Mutations in an antibody Fv against a Bacillaceae PH domain-containing protein

An arginine projects from a helix of the target, a PH domain-containing protein from Bacillaceae, and both chains of the antibody Fv gather around it. Neighboring helical residues and flanking loops make up most of the remaining site. No experiment stands behind the structures or binding outcomes here; all are computed predictions.

Target sequence: MNMFDSIKDTIENAGFGRKGIMKRYINTFSDNNLEKDEKLLGVAAPSDKPTKLLFVTDKKMCFYHMAASDQSNDLKVQNEEVTSCDVNSNNGLAELTITTTKGNITINKVPEQTADQIKDIIEKISQK

Starting design: VH: QVQLVQSGAEVKKPGASVKVSCKASGYTFTNYYMHWVRQAPGQGLEWMGRINPSNGKTKYAPRLQDRVTMTRDTSTSTVYMELSSLRSEDTAVYYCARDILKGSYGMDVWGQGTTVTVSS VL: DVVMTQSPLSLPVTLGQPASISCKSSQSEDDEYLKFFLNWFQQRPGQSPRRLIYKGSNRASGVPDRFSGSGSGTDFTLKISRVEAEDVGVYYCMQSGYDPYTFGQGTRLEIK

Structure prediction before any mutation:
């Protein structure tokens, strides 16, 4: 799985008028949340309203409200705290559920291909 | 109360380097980007780049990335901008400006400016 | 790079009259969210820039309500409802949505 595929696809799938803000959110996350050798592997967002984004790195997963200036609704879990990832698809969109020791992360209306790519990334991380 | 105080004016010869400082006070230093913006005499504003003081990561304008270095010292709440291989075209007032790390705002507080003159 | 183009570049205005400054983005993609990264600054003679407007239409703290920002898509406007002597200076738009951040060329406001 090419990690650029999920990031590129999420930008393209942001929908009408949203590519610029999606690029800005991804860059802002990368600038502020990645450690020196940490790599961003995947990004997912709801296709209709890209205000809360899932970021998957080689160290952690972050479910962040990038439009908000505070962190009160941001969720971060280490990759080791993730126990499963499930994709439930209907009509080309999916509910992506990541089960962690700290509770579940659920993202609705993710394009199915992107959800599958994120699941593949998480499974590859877990095999390590 | 929020203040950005920059180092004093510099006169340099072509080929030299200059390092300008910007000391922050009145807010949590590591919660805001610091940008550098310059203005040549009689000209507009040019964004040079930014630094995240919490982790030291930088983003530079492509035109300047080969010559500009930004660093910070969190113990003194100070950001530095160094521009190397100076040319007469680098004569300008150099400003620091803070910016919130997340959201969509821009440069809400500016330093007083530092005049850098490059002349033979 | 996103180019921000201001017009007019020189704006002589009679005291008490309205003023309007245009800022147009070269961003060719339909980006309904650019307005949330659109900022306006005022630079009075001999001073540092001062933020007037952020997120397209929000006045910064301490900015008089005679200043207003509007626009969407690629076209943005700063309006001054009644120009005062203290408004003399250069006005810049700036976009912070795309790296590198880019400013308009500036509009010099002068009193006739």

Numbering runs sequentially along each chain, without an antibody scheme. In the starting design, that arginine, target Arg24, meets light-chain Phe37, Ser96, Asp99 and Tyr101. CDR-L1 covers target Gly17, Arg18 and Ile21, CDR-H1 and CDR-H2 face the area of target Asp31 and Asn32, and CDR-H3 reaches the target stretch from His65 to Asp74. Each variant is compared with the baseline, the best design up to that point.

Heavy-chain Asn52→Asp changes a CDR-H2 residue that hydrogen-bonds to target Asn32. With aspartate in place, predicted binding falls sharply. The variant has no reliable pose, so its contacts are unknown. Aspartate keeps the shape but adds charge and removes the amide's hydrogen-bond donor, which the pairing may need.

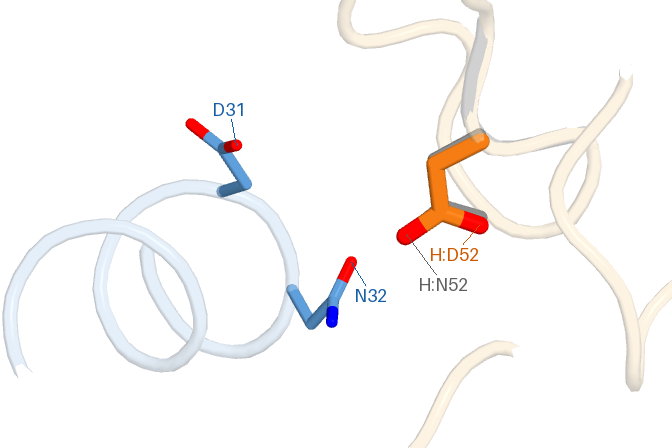
Heavy-chain Asn52→Asp is overlaid on the baseline pose near target Asp31 and Asn32, with the old side chain gray, the new one orange and target residues blue. The close-ups each come from a single predicted structure, whose polar contacts are dashed; the description keeps to bonds found in a majority of the models.

Heavy-chain Arg50→Asp reverses a positive charge in CDR-H2 that lies close to the likewise positive target Arg24. Given this mutation, the model expects diminished binding. No dependable pose emerges to explain why. Relieving an apparent repulsion is not enough here, perhaps because the heavy-chain arginine also supports the surrounding loops.

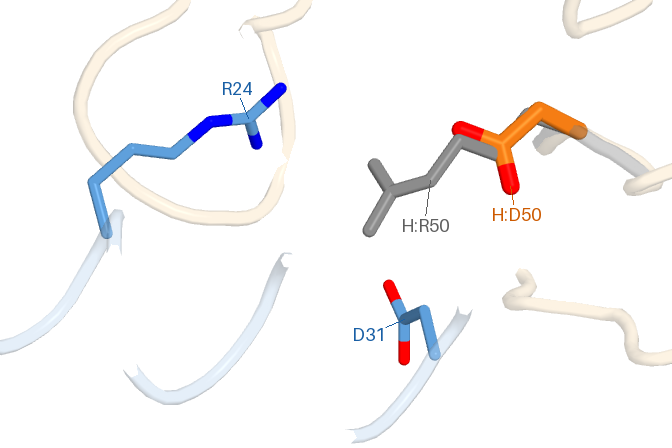
Heavy-chain Arg50→Asp is overlaid on the baseline pose beside target Arg24 and Asp31.

Heavy-chain Lys57→Tyr replaces a CDR-H2 lysine that only grazes target Ser30, Asp31 and Leu34. This variant is predicted to bind the target more loosely, and its placement is uncertain. A flexible, positive side chain may suit the neighborhood of target Asp31 better than a rigid ring does.

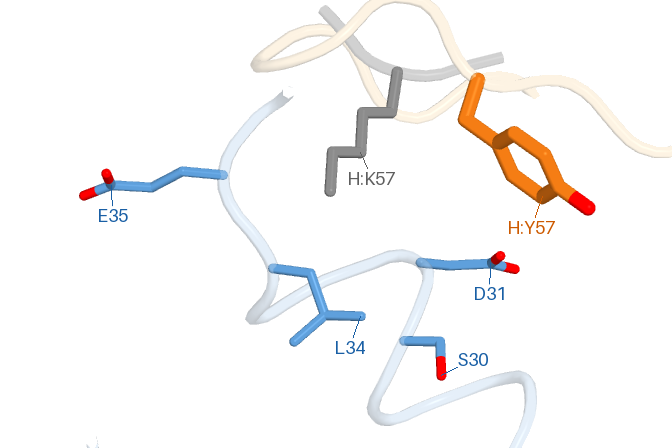
Heavy-chain Lys57→Tyr is shown with target Ser30, Asp31, Leu34 and Glu35.

Heavy-chain Tyr33→Arg alters the CDR-H1 residue that hydrogen-bonds to target Asn32. For this variant, the computed strength of binding shrinks greatly. The complex cannot be modelled with confidence. Arginine can donate hydrogen bonds too, but it probably cannot reproduce a hydroxyl held in position by a flat, neutral ring.

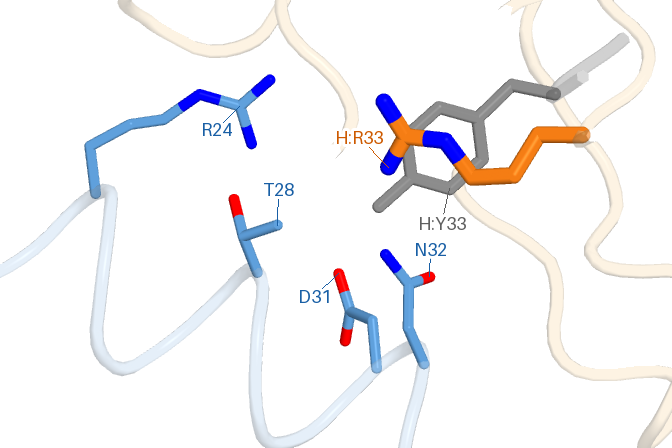
Heavy-chain Tyr33→Arg is shown with target Arg24, Thr28, Asp31 and Asn32.

Light-chain Gly97→Leu adds a side chain in CDR-L3, where glycine makes only marginal contact with target Arg24. With leucine in place, predicted binding rises substantially, and this variant becomes the baseline. The leucine rests against target Ile21 and Arg24. It likely fills open space over the helix, burying the isoleucine and the nonpolar stem of the arginine.

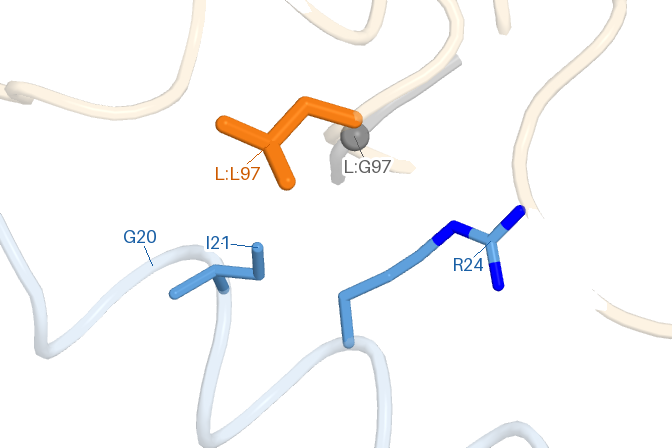
Light-chain Gly97→Leu appears beside target Gly20, Ile21 and Arg24.

Light-chain Leu97→Ile exchanges that leucine, lying against target Ile21 and Arg24, for its isomer. Given isoleucine, the model expects weaker binding, so leucine stays. Packing shifts to target Gly20 and Ile21, and light-chain Glu29 gains a backbone hydrogen bond with target Gly17. Branching closer to the backbone seems to cost the fit against target Arg24.

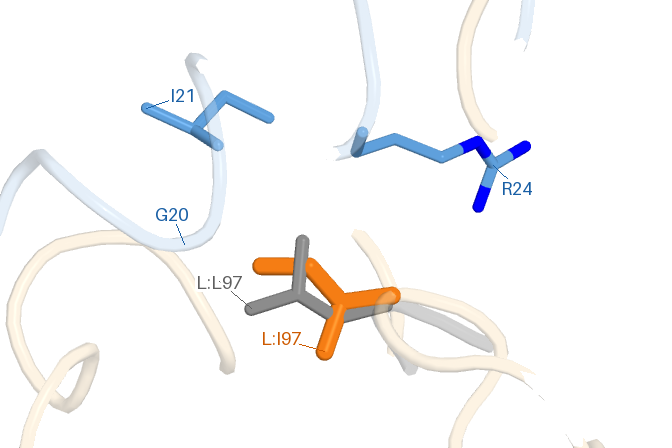
Light-chain Leu97→Ile appears beside target Gly20, Ile21 and Arg24.

Heavy-chain Tyr33→Val puts a small hydrophobic residue where tyrosine hydrogen-bonds to target Asn32. The variant is predicted to bind far more loosely. Valine scarcely reaches the asparagine, although heavy-chain Leu101 now packs against it and bonds to it through the backbone. Together with the arginine result, this suggests that the position needs tyrosine's combination of reach, ring and hydroxyl.

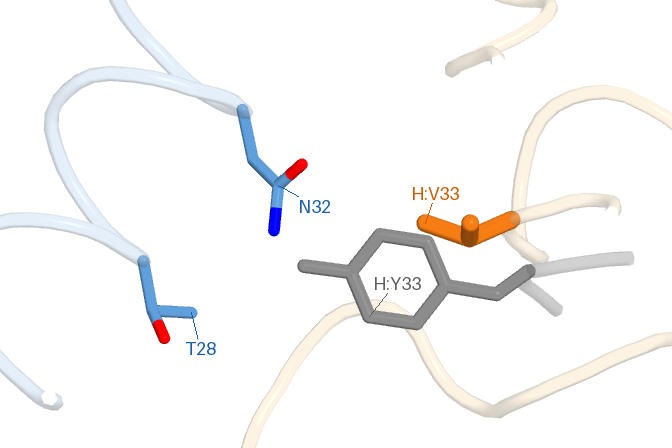
Heavy-chain Tyr33→Val is drawn with target Thr28 and Asn32.

Light-chain Phe36→Leu trims a CDR-L1 residue that has no consistent contact with the target. For this variant, the modelled strength of binding grows, and the mutation joins light-chain Leu97 in the baseline. The new leucine just brushes target Ile21, while heavy-chain Ile100 regains its original contact with target Ser69. These small changes explain little; the loops may simply settle better around a smaller residue.

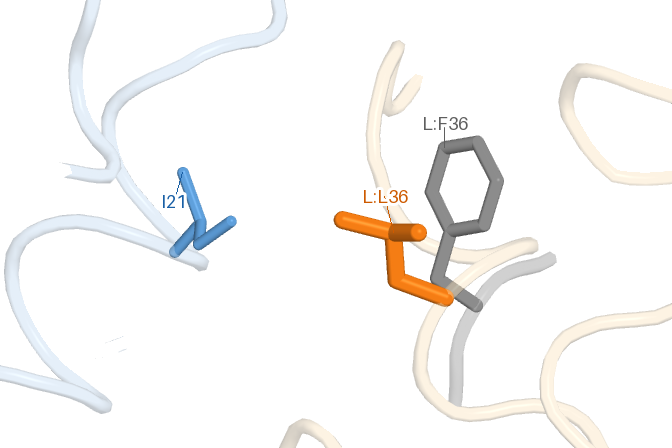
Light-chain Phe36→Leu is drawn with target Ile21.

Heavy-chain Asn55→Leu replaces a CDR-H2 amide that hydrogen-bonds to the backbone of target Asp31. With leucine in place, predicted binding falls. The new side chain and heavy-chain Leu101 both lie against target Asn32, and heavy-chain Asn52 takes up a bond to the target Asp31 backbone. The rearrangement apparently does not repay the loss of the original polar contact.

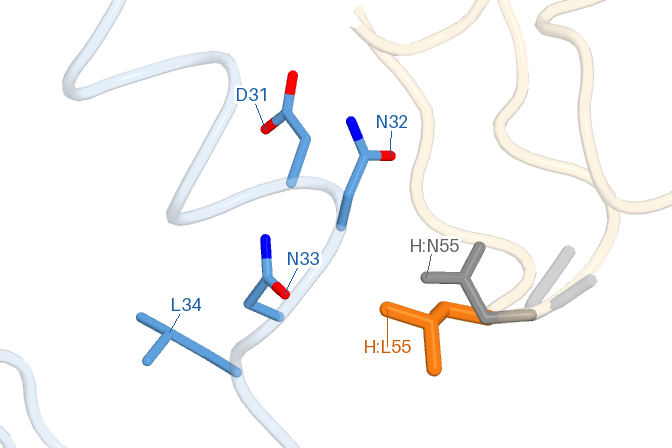
Heavy-chain Asn55→Leu is shown with target Asp31, Asn32, Asn33 and Leu34.

Light-chain Tyr98→Asp removes a CDR-L3 ring that sits on target Gly20. Given this mutation, the model expects essentially unaltered binding, and the baseline keeps tyrosine. Aspartate finds no lasting partner, and light-chain Asp30 loses contact with target Phe16. Both lost contacts therefore appear to contribute little.

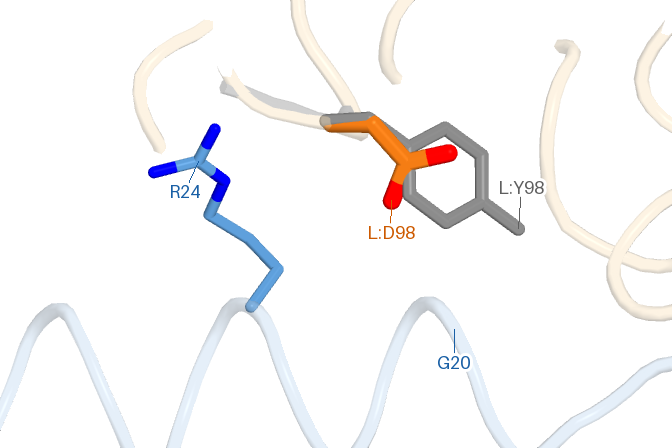
Light-chain Tyr98→Asp appears beside target Gly20 and Arg24.

Heavy-chain Gly103→Leu adds bulk in CDR-H3, where glycine forms a backbone-to-backbone hydrogen bond with target Met66. This variant is predicted to hold the target much more loosely. Leucine touches target Ala67, Ala68 and Ser69, but heavy-chain Ile100 leaves target Ser69, heavy-chain Lys102 loses its bond to the target Ala68 backbone, and light-chain Asp30 leaves target Phe16. Glycine probably permits a close approach or backbone turn that leucine disturbs.

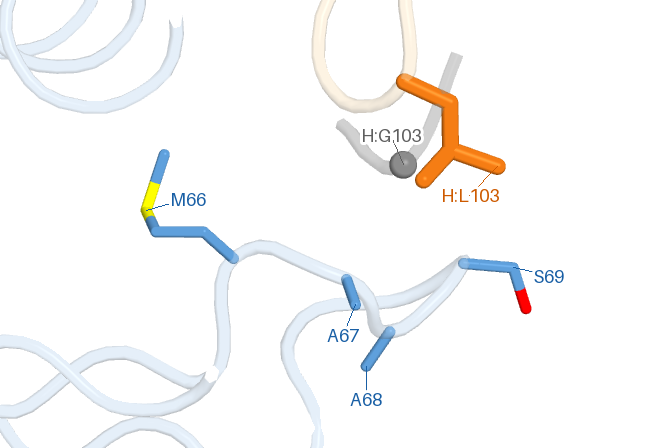
Heavy-chain Gly103→Leu is drawn with target Met66, Ala67, Ala68 and Ser69.

Heavy-chain Lys102→Met changes the adjacent CDR-H3 residue. The lysine hydrogen-bonds to the backbone of target His65, Ala68 and Asp70, lies along target Met66 and forms a salt bridge with target Asp74. For the methionine variant, the computed strength of binding shrinks. Of those contacts only the packing survives, while heavy-chain Ile100 and light-chain Asp30 again leave their partners. Methionine seems to mimic the lysine's stem while offering nothing in place of its charged tip.

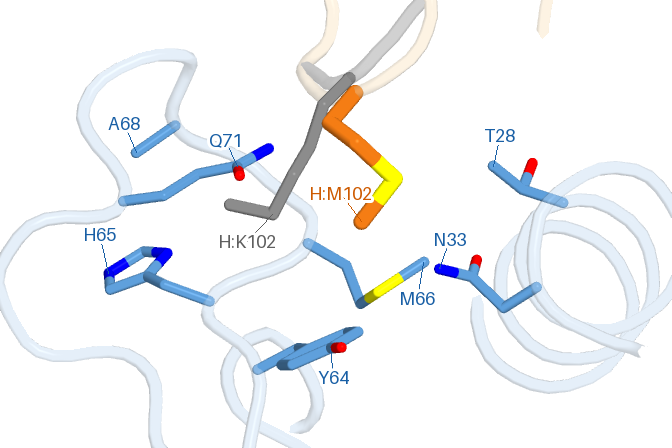
Heavy-chain Lys102→Met is shown with target residues including His65, Met66, Ala68 and Gln71.

Light-chain Tyr33→Asp introduces an acid where a CDR-L1 ring nestles against target Arg18, Ile21 and Pro50. With aspartate in place, modelled binding falls. It still touches target Arg18 and Ile21 and adds a salt bridge to the arginine, but no longer reaches the proline. Light-chain Phe37 also loses target Tyr25, and light-chain Asp30 loses target Phe16. Broad aromatic packing appears to be worth more here than the extra charge pair.

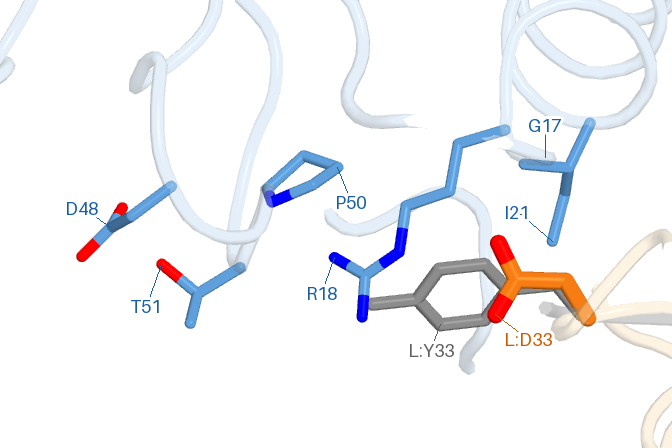
Light-chain Tyr33→Asp appears among target residues including Arg18, Ile21 and Pro50.

Light-chain Leu97→His places a polar ring where leucine, in the current baseline, covers target Gly20, Ile21 and Arg24. Given histidine, the model expects greatly diminished binding. The residue packs only against target Gly20, with a backbone hydrogen bond to target Arg24. Contacts shift elsewhere too: heavy-chain Tyr105 gains target Ala67, for example, while light-chain Tyr98 loses target Gly20. Among the residues tried here, only leucine packs against both target Ile21 and Arg24, which plausibly explains its advantage.

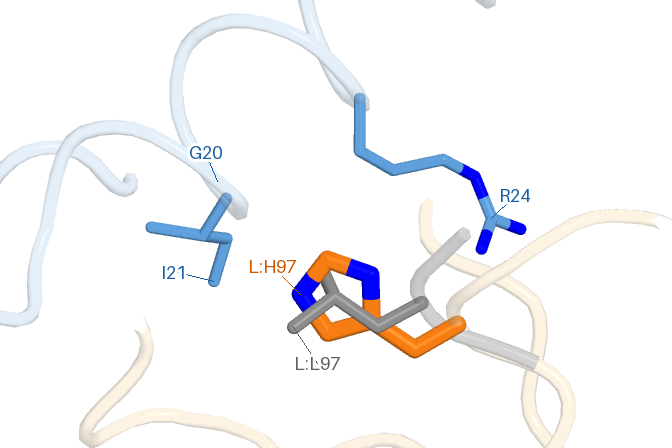
Light-chain Leu97→His is drawn with target Gly20, Ile21 and Arg24.

Heavy-chain Tyr105→Asp replaces a CDR-H3 ring that leans on target Ser69. This variant is predicted to bind more tightly and becomes the baseline. Aspartate hydrogen-bonds to the serine, and the heavy-chain backbone gains bonds from Leu101 to target Asn32 and from Lys102 and Gly103 to target Arg24. Heavy-chain Ile100 gives up target Ser69, and heavy-chain Lys102 its bond to target Ala68. A short acceptor may both suit the serine and let the loop reseat.

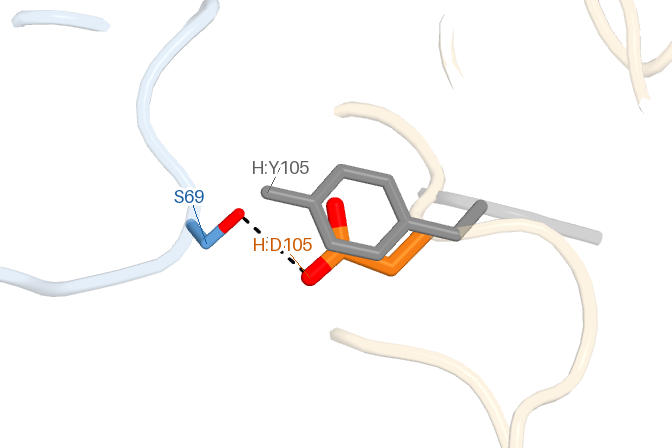
Heavy-chain Tyr105→Asp is shown with target Ser69.

Heavy-chain Lys102→Tyr substitutes a ring for the lysine that now engages target Arg24, His65, Met66, Asp70 and Asp74. For this variant, the predicted strength of binding shrinks severely. Tyrosine packs against target Thr28 and Met66 and hydrogen-bonds to target Asn33, but the lysine's polar contacts vanish. So do the bonds from heavy-chain Leu101, Gly103 and Asp105 to target Asn32, Met66 and Ser69, respectively. As with methionine, the missing amine probably matters, and the added bulk may also displace the loop.

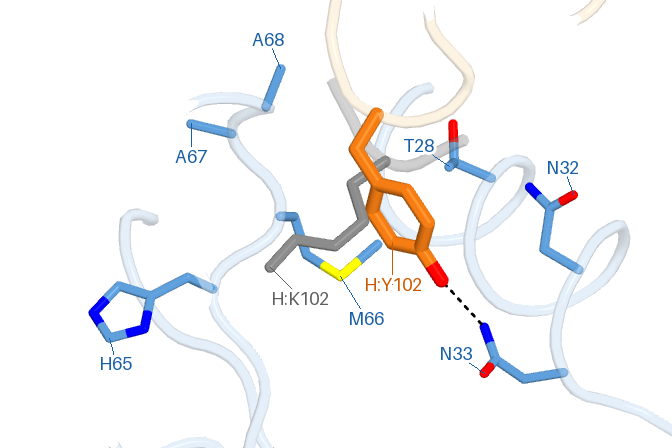
Heavy-chain Lys102→Tyr appears among target residues including Thr28, Asn33, His65 and Met66.

The best design overall carries light-chain Gly97→Leu, light-chain Phe36→Leu and heavy-chain Tyr105→Asp. It is predicted to bind far better than the starting design, and its interface is modelled with confidence.

Final design: VH: QVQLVQSGAEVKKPGASVKVSCKASGYTFTNYYMHWVRQAPGQGLEWMGRINPSNGKTKYAPRLQDRVTMTRDTSTSTVYMELSSLRSEDTAVYYCARDILKGSDGMDVWGQGTTVTVSS VL: DVVMTQSPLSLPVTLGQPASISCKSSQSEDDEYLKLFLNWFQQRPGQSPRRLIYKGSNRASGVPDRFSGSGSGTDFTLKISRVEAEDVGVYYCMQSLYDPYTFGQGTRLEIK

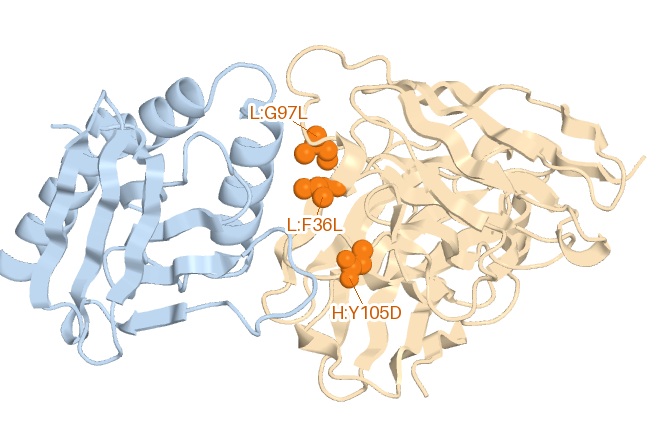
The whole final complex has the target in pale blue, the binder in pale orange and the side chains that differ from the start as orange spheres.

On this target, the predictions favor well-fitted nonpolar cover over target Ile21 and Arg24. Leucine suits light-chain position 97 better than glycine, isoleucine or histidine, alongside the rings of light-chain Tyr33 and Phe37, while light-chain Ser96, light-chain Tyr101 and the CDR-H3 backbone hydrogen-bond to the arginine. Leucine is also preferred to phenylalanine at light-chain position 36, whereas light-chain position 98 tolerates aspartate.

On the heavy chain, the predictions favor specific polar groups: Tyr33, Asn52 and Asn55 facing target Asp31 and Asn32, Lys102 for target Asp74 and the nearby backbone, Gly103 against target Met66, and Asp105 for target Ser69. Heavy-chain Arg50 and Lys57 are best kept, though the reasons are unclear. The predictions argue against trading these hydrogen bonds for hydrophobic bulk, crowding the tip of CDR-H3, or adding an acid merely because a target arginine is near.